# Side-chain swaps in a minibinder for a Spo0E family protein

Target, an aspartyl-phosphate phosphatase Spo0E family protein: MLTFKQQEHIIKLTEQEEETKMNDILKFKLNQIRDMVGMAQEHGQMDVDTAYTILDTSLALIQDYHERLDKLALENEWLKNKGKQTENRINNLIWHIESNKDTLGDTETLLAVYKSLRNLKNLY

Starting binder, 76 residues: QPPDTFGSRSDLFELIRFIRKLLRFLQPFLERLKNRPDISPEEYERLSSRLYRMVQILAGLRRRFLRRFARRFRRR

Backbone model:
Amino acid sequence: MLTFKQQEHIIKLTEQEEETKMNDILKFKLNQIRDMVGMAQEHGQMDVDTAYTILDTSLALIQDYHERLDKLALENEWLKNKGKQTENRINNLIWHIESNKDTLGDTETLLAVYKSLRNLKNLY
Amino acid sequence: QPPDTFGSRSDLFELIRFIRKLLRFLQPFLERLKNRPDISPEEYERLSSRLYRMVQILAGLRRRFLRRFARRFRRR
Repeated sequence: MLTFKQQEHIIKLTEQEEETKMNDILKFKLNQIRDMVGMAQEHGQMDVDTAYTILDTSLALIQDYHERLDKLALENEWLKNKGKQTENRINNLIWHIESNKDTLGDTETLLAVYKSLRNLKNLY
Repeated sequence: QPPDTFGSRSDLFELIRFIRKLLRFLQPFLERLKNRPDISPEEYERLSSRLYRMVQILAGLRRRFLRRFARRFRRR
């Protein structure tokens, strides 16, 4: 069973690997475009097929990065919502303890649980 | 905020900068294509359309990059 810290570590490593792969693809495509532009400059002209290839490769690269930014924005909103849901659950538990203090009885154990919930709330 | 997290930011900045240089190179070339007898008006329009779309997407990326980069906010 993985702890929360171990799960966070695995997620972080996976994100690093994905980012490394994207950087390599970006560099490869940029070098392809540079080579095509360099050949066109050396020959003093560019044929239509080369112009299409440069434009289409550049469009694919820009669009791919745009889509990646969209995915990250959606992931960010999803994480914000999950954090808010977790905070609300903590608040509800704190409210129940505070509202039922007189009937719950065990003040030492209840205080320890309450303090733990208040500490968890500060993470959000 | 870890400083090394902005390695991806550097890659985006370089991409935007590279594509802007490429646009400056391609625009005069495409204008010259108008006058070539082997280029049909339809072919020219397809190439120009691709260039225009690239300009539009780059403007969107630049706006998103500037919003992220210009603000050094902490999430709270």

The site is a largely helical surface. Its hydrophobic middle includes target Leu30, Ile33, Leu55, Leu59, Leu61 and Ile62, with Met46, Val48 and Tyr52 toward one end and Tyr65, His66 and Asp70 toward the other. The binder lays two helices across it.

All structures and binding effects here are computed rather than measured, and may be mistaken. Each round makes one swap in the reference, the best design so far.

## 1. Leu61Tyr

Binder Leu61, in the second helix, rests against target Tyr65 and His66. With tyrosine there, the design is expected to be a weaker binder. No reliable pose emerges, so crowding by the larger ring is only a guess.

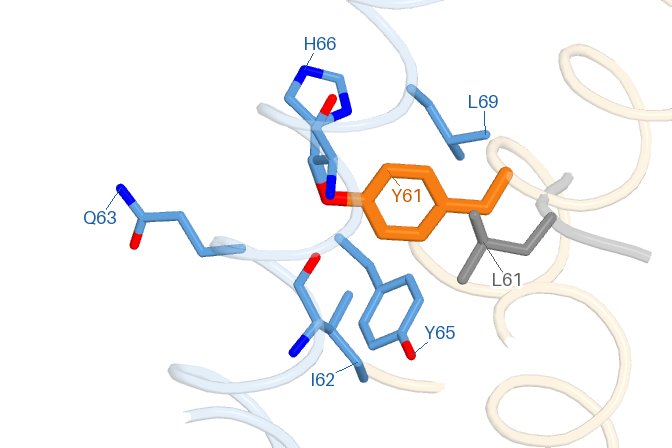
Leu61Tyr near target Ile62, Tyr65 and His66, with the old side chain gray, the new one orange and target residues blue. Only one of the repeated predictions is pictured each time, with dashes for its possible hydrogen bonds; only those that persist from model to model count as bonds in the text.

## 2. Leu15Met

In the binder's first helix, Leu15 packs against target Leu61 and Tyr65. The methionine variant is expected to bind more weakly, and its placement is uncertain. Methionine is also hydrophobic, which suggests that leucine's branched shape matters.

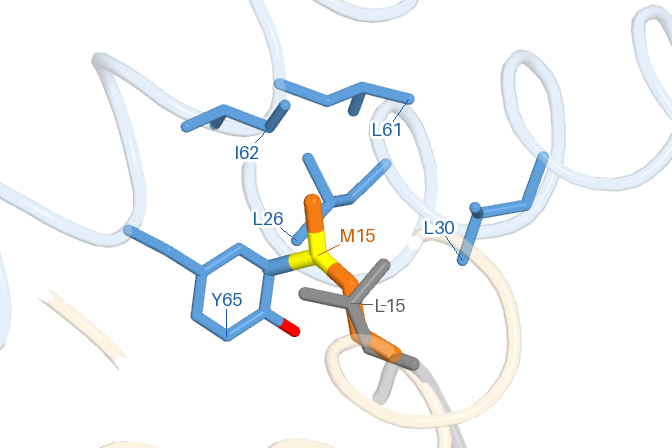
Leu15Met beside target Leu30, Leu61 and Tyr65.

## 3. Glu43Tyr

Binder Glu43, early in the second helix, lies against target Tyr52. Predicted binding weakens with this swap. There is no dependable pose to inspect, though the position may favor a smaller or acidic side chain.

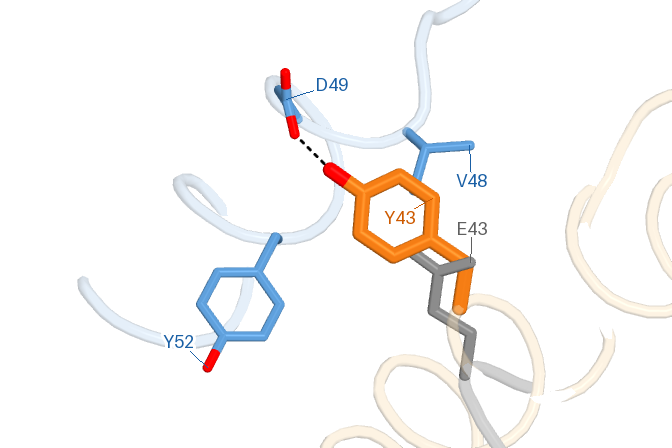
Glu43Tyr near target Val48, Asp49 and Tyr52.

## 4. Leu15Ser

Serine replaces the binder leucine that touches target Leu61 and Tyr65. A weaker binder is expected, and the complex cannot be modelled with confidence. A small, polar side chain probably leaves that hydrophobic patch uncovered.

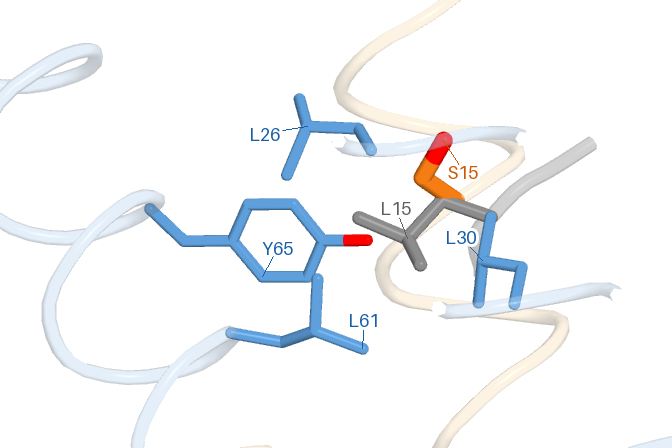
Leu15Ser with target Leu30, Leu61 and Tyr65.

## 5. Leu26Trp

Leu26, on the binder's first helix, nestles among target Met46, Ile54 and Leu55. Tryptophan is expected to make it a weaker binder. The pose is unresolved, but the bulky indole plausibly exceeds the space available.

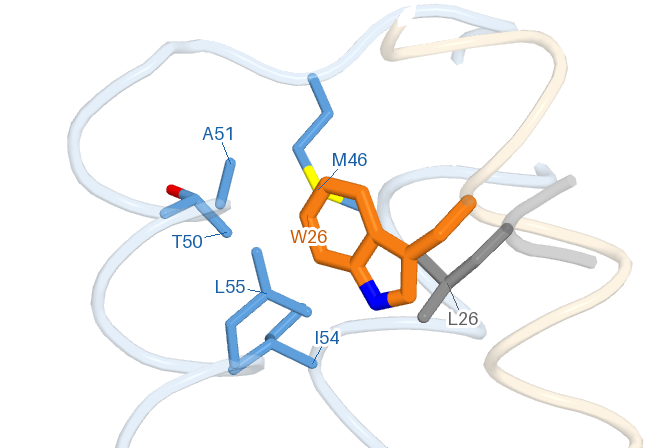
Leu26Trp among target Met46, Ile54 and Leu55.

## 6. Arg64Glu

Binder Arg64, in the second helix, forms a salt bridge with target Asp70 and a hydrogen bond to the backbone of target His66. Reversing its charge weakens predicted binding and leaves no trustworthy pose. Glutamate cannot donate that hydrogen bond and would likely repel the aspartate.

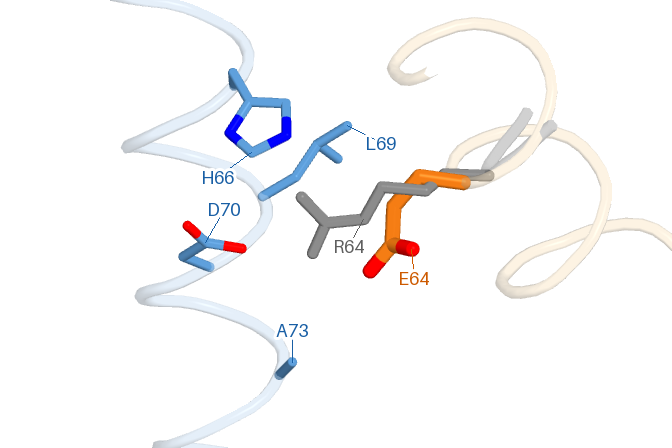
Arg64Glu near target His66 and Asp70, with the variant laid onto the earlier design's pose.

## 7. Leu12Trp

Binder Leu12 meets target Tyr65 from the first helix. This variant is expected to be a weaker binder. Without a credible pose the cause stays open, although tryptophan may be too large here. The starting design remains the reference.

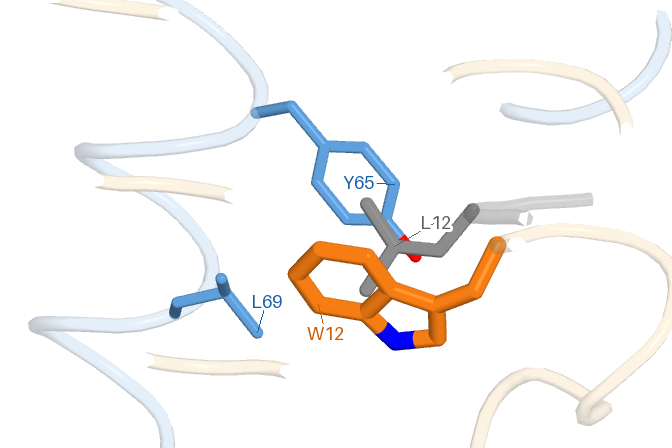
Leu12Trp, overlaid on the earlier design's pose, beside target Tyr65 and Leu69.

## 8. Glu43Asp

This swap shortens the binder's acidic side chain against target Tyr52 by one carbon. The result is expected to be a stronger binder and becomes the reference.

Asp43 keeps the packing and adds a hydrogen bond to target Tyr52, while binder Arg46 loses its own bond to that residue. Binder Arg71 also comes near the like charge of target Lys80. The shorter acid probably meets the tyrosine at a better angle than glutamate does, without the bulk of an aromatic ring.

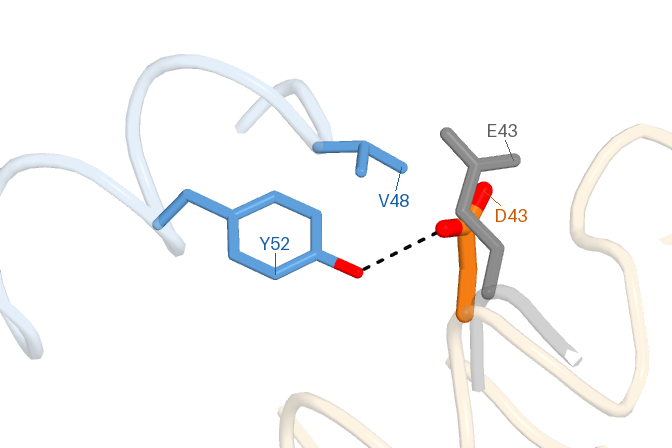
Glu43Asp beside target Val48 and Tyr52.

## 9. Ile19Met

Binder Ile19, midway along the first helix, touches target Ile62. Methionine is predicted to strengthen binding and is carried forward with Asp43.

Met19 reaches target Ser58 and Leu61 as well as Ile62, so its longer, flexible chain seems to fill space that isoleucine leaves open. Elsewhere, binder Met54 loses contact with target Leu55, and the close approach of binder Arg71 to target Lys80 disappears, which may also help.

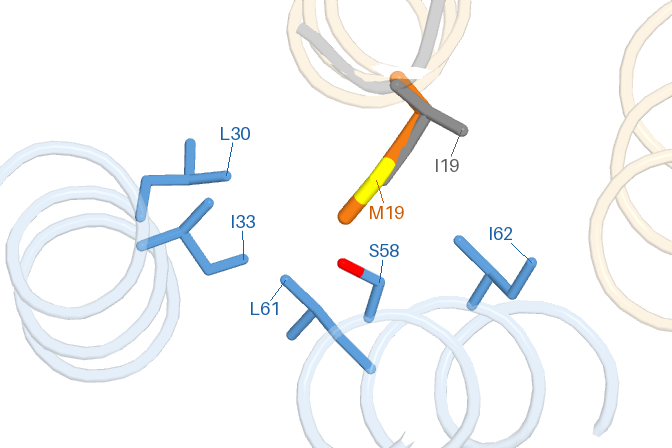
Ile19Met near target Ser58, Leu61 and Ile62, with the old binder laid onto the new pose.

## 10. Ser8Phe

Binder Ser8, near the start of the first helix, initially hydrogen-bonds to target Tyr65 but has no steady contact in the current reference. With phenylalanine, a stronger binder is expected, and the reference now carries Phe8, Met19 and Asp43.

The ring packs against target Tyr65, Arg68, Leu69 and Leu72, probably burying nonpolar surface beyond serine's reach. Other contacts shift too: binder Asp43 gains target Val48, binder Ile57 trades target Gln63 for Leu59 and His66, and binder Leu26 loses target Leu55.

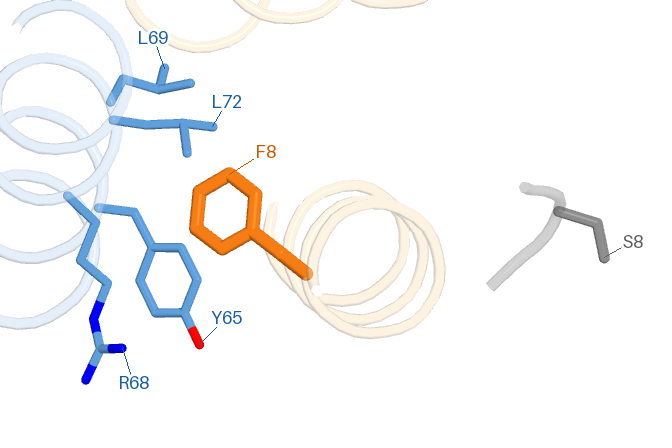
Ser8Phe against target Tyr65, Arg68, Leu69 and Leu72, with the old binder superposed on the new pose.

## 11. Leu61Tyr

In this reference, binder Leu61 packs against target Ile62, Tyr65 and His66, and its backbone hydrogen-bonds to His66. The tyrosine variant is expected to be a weaker binder.

Tyr61 retains the packing, adds target Leu69 and hydrogen-bonds to the backbone of target Ile62 and His66. However, binder Ile57 and Arg64 each lose a hydrogen bond to target His66, and Ile57 slips off target Leu59. The ring appears to gain contacts at its neighbors' expense, which could also explain round 1.

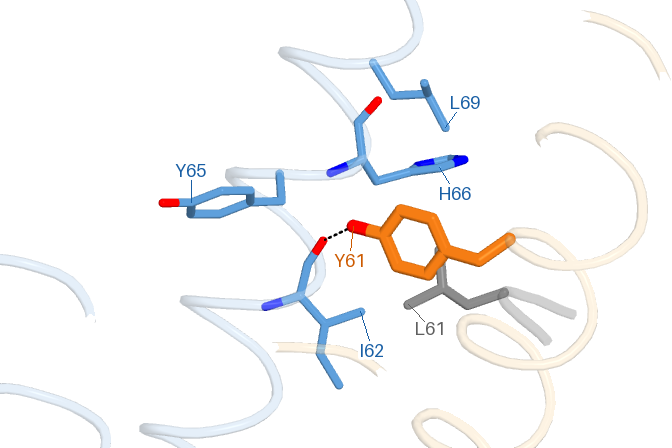
Leu61Tyr among target Ile62, Tyr65, His66 and Leu69.

## 12. Arg72Phe

Binder Arg72, late in the second helix, has no lasting contact with the target. Predicted binding is about the same after the swap, so the reference stands. Phenylalanine finds no steady partner either, suggesting that this position lies outside the interface.

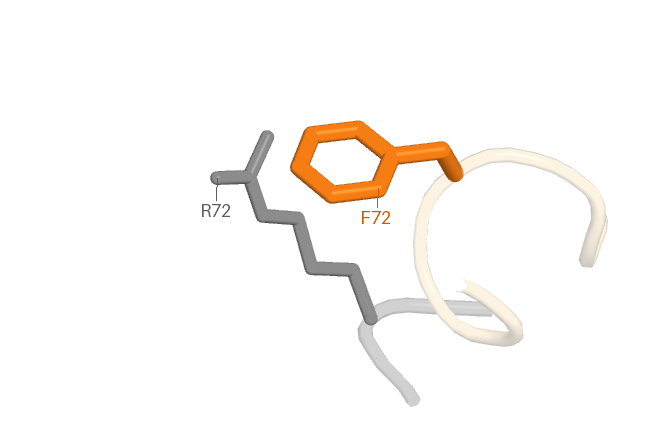
Arg72Phe, with the old binder laid onto the new pose and no target residue close enough to draw.

## 13. Leu15Arg

Binder Leu15 still sits against target Leu61 and Tyr65. Arginine here is expected to give a weaker binder.

Arg15 keeps target Tyr65 but loses Leu61. Despite some new packing elsewhere, binder Phe8 parts from target Tyr65 and Leu69, and binder Asp11 from target Leu26. A long, charged chain likely fits this hydrophobic spot poorly and unsettles the nearby helix turns.

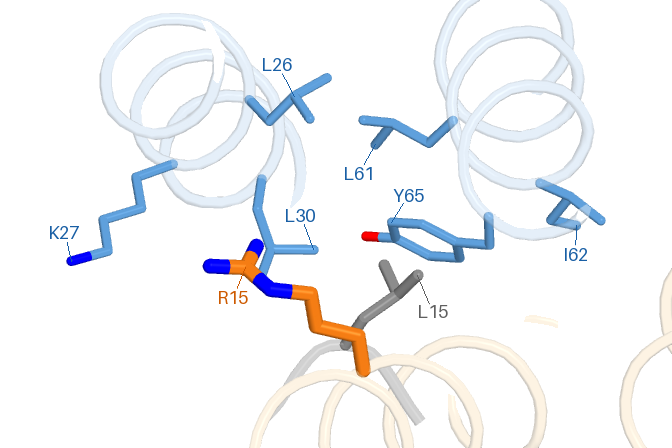
Leu15Arg near target Leu26, Leu61 and Tyr65.

## 14. Gln1Ser

Gln1, at the binder's nonhelical N-terminus, makes no steady target contact. The serine variant is expected to bind about as well and is not kept. Ser1 also lacks a lasting contact, which probably explains the similarity.

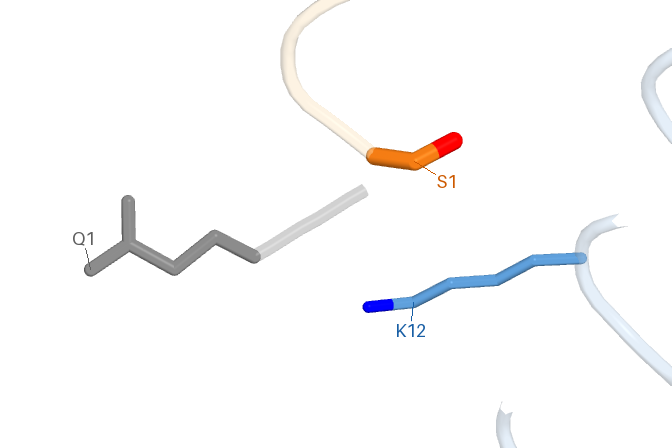
Gln1Ser near target Lys12, with the old binder overlaid on the new pose.

## 15. Leu15Gln

A neutral amide replaces the binder leucine facing target Leu61 and Tyr65. The design is expected to be a weaker binder than the reference.

Gln15 hydrogen-bonds to target Asn23 and Tyr65 and packs against target Leu30 and Tyr65, while binder Asp11 trades target Leu26 for a salt bridge with Lys27. As with arginine, though, contact with target Leu61 is lost, and binder Phe8 leaves target Tyr65 and Leu69. The polar gains apparently cannot replace leucine's fit. Together with methionine and serine, this points to a need for both its shape and its hydrophobicity.

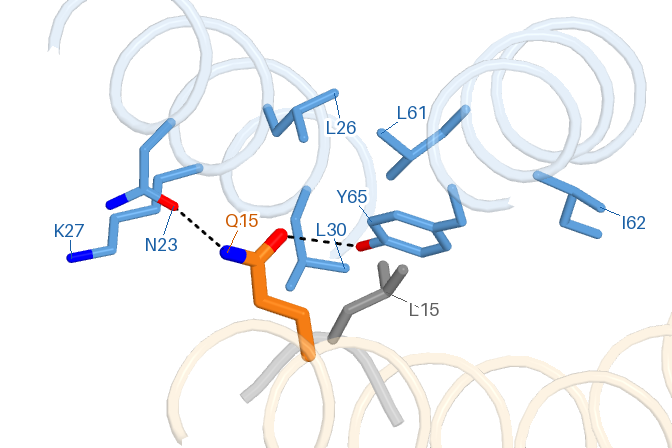
Leu15Gln among target Asn23, Leu30, Leu61 and Tyr65.

## 16. Gly7Arg

Binder Gly7, at the start of the first helix, has no steady target contact. Expected binding is essentially unchanged with arginine, and the reference is retained. Arg7 lies against target Asn23, but this peripheral contact seems to add little.

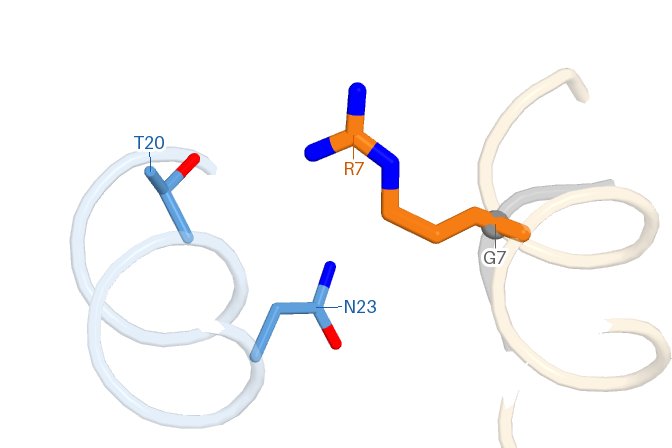
Gly7Arg near target Thr20 and Asn23.

## What this target wants from a binder

The best design combines Ser8Phe + Ile19Met + Glu43Asp. It has a confidently modelled interface and is expected to be a far stronger binder than the start.

Final binder: QPPDTFGFRSDLFELIRFMRKLLRFLQPFLERLKNRPDISPEDYERLSSRLYRMVQILAGLRRRFLRRFARRFRRR

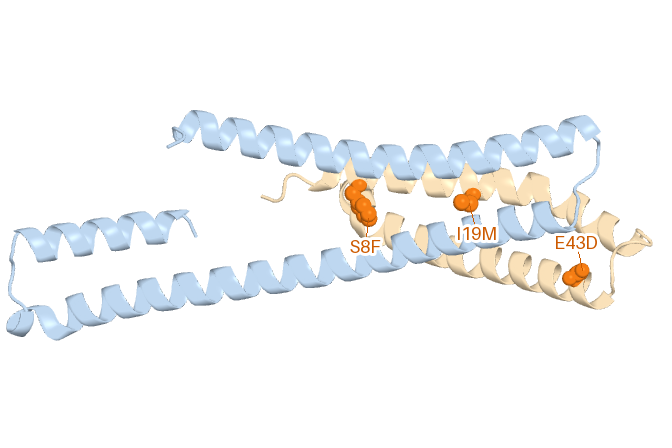
The final complex, with the target pale blue, the binder pale orange and side chains that differ from the start as orange spheres.

The predictions favor a hydrophobic face shaped closely to the target. On the binder's first helix, that means an aromatic ring at 8 for the patch around target Tyr65 and Leu69, methionine at 19 reaching target Leu61 and Ile62, and leucine at 12, 15 and 26. Leucine is also preferred at binder position 61. Binder Phe18, Leu22, Phe25, Leu47, Met54 and Ile57 supply further packing, though their alternatives are untested.

At the flanks, the predictions favor a short acid at binder position 43 for target Tyr52 and arginine at 64 for target Asp70. Binder Arg50 makes an untested salt bridge with target Asp56.

The changes to avoid, by these predictions, are tryptophan at binder positions 12 and 26, tyrosine at 43 and 61, glutamate at 64, and methionine or polar side chains at 15. The swaps tried at 1, 7 and 72 make little computed difference. New contacts alone do not ensure a predicted gain, especially when neighboring residues lose theirs.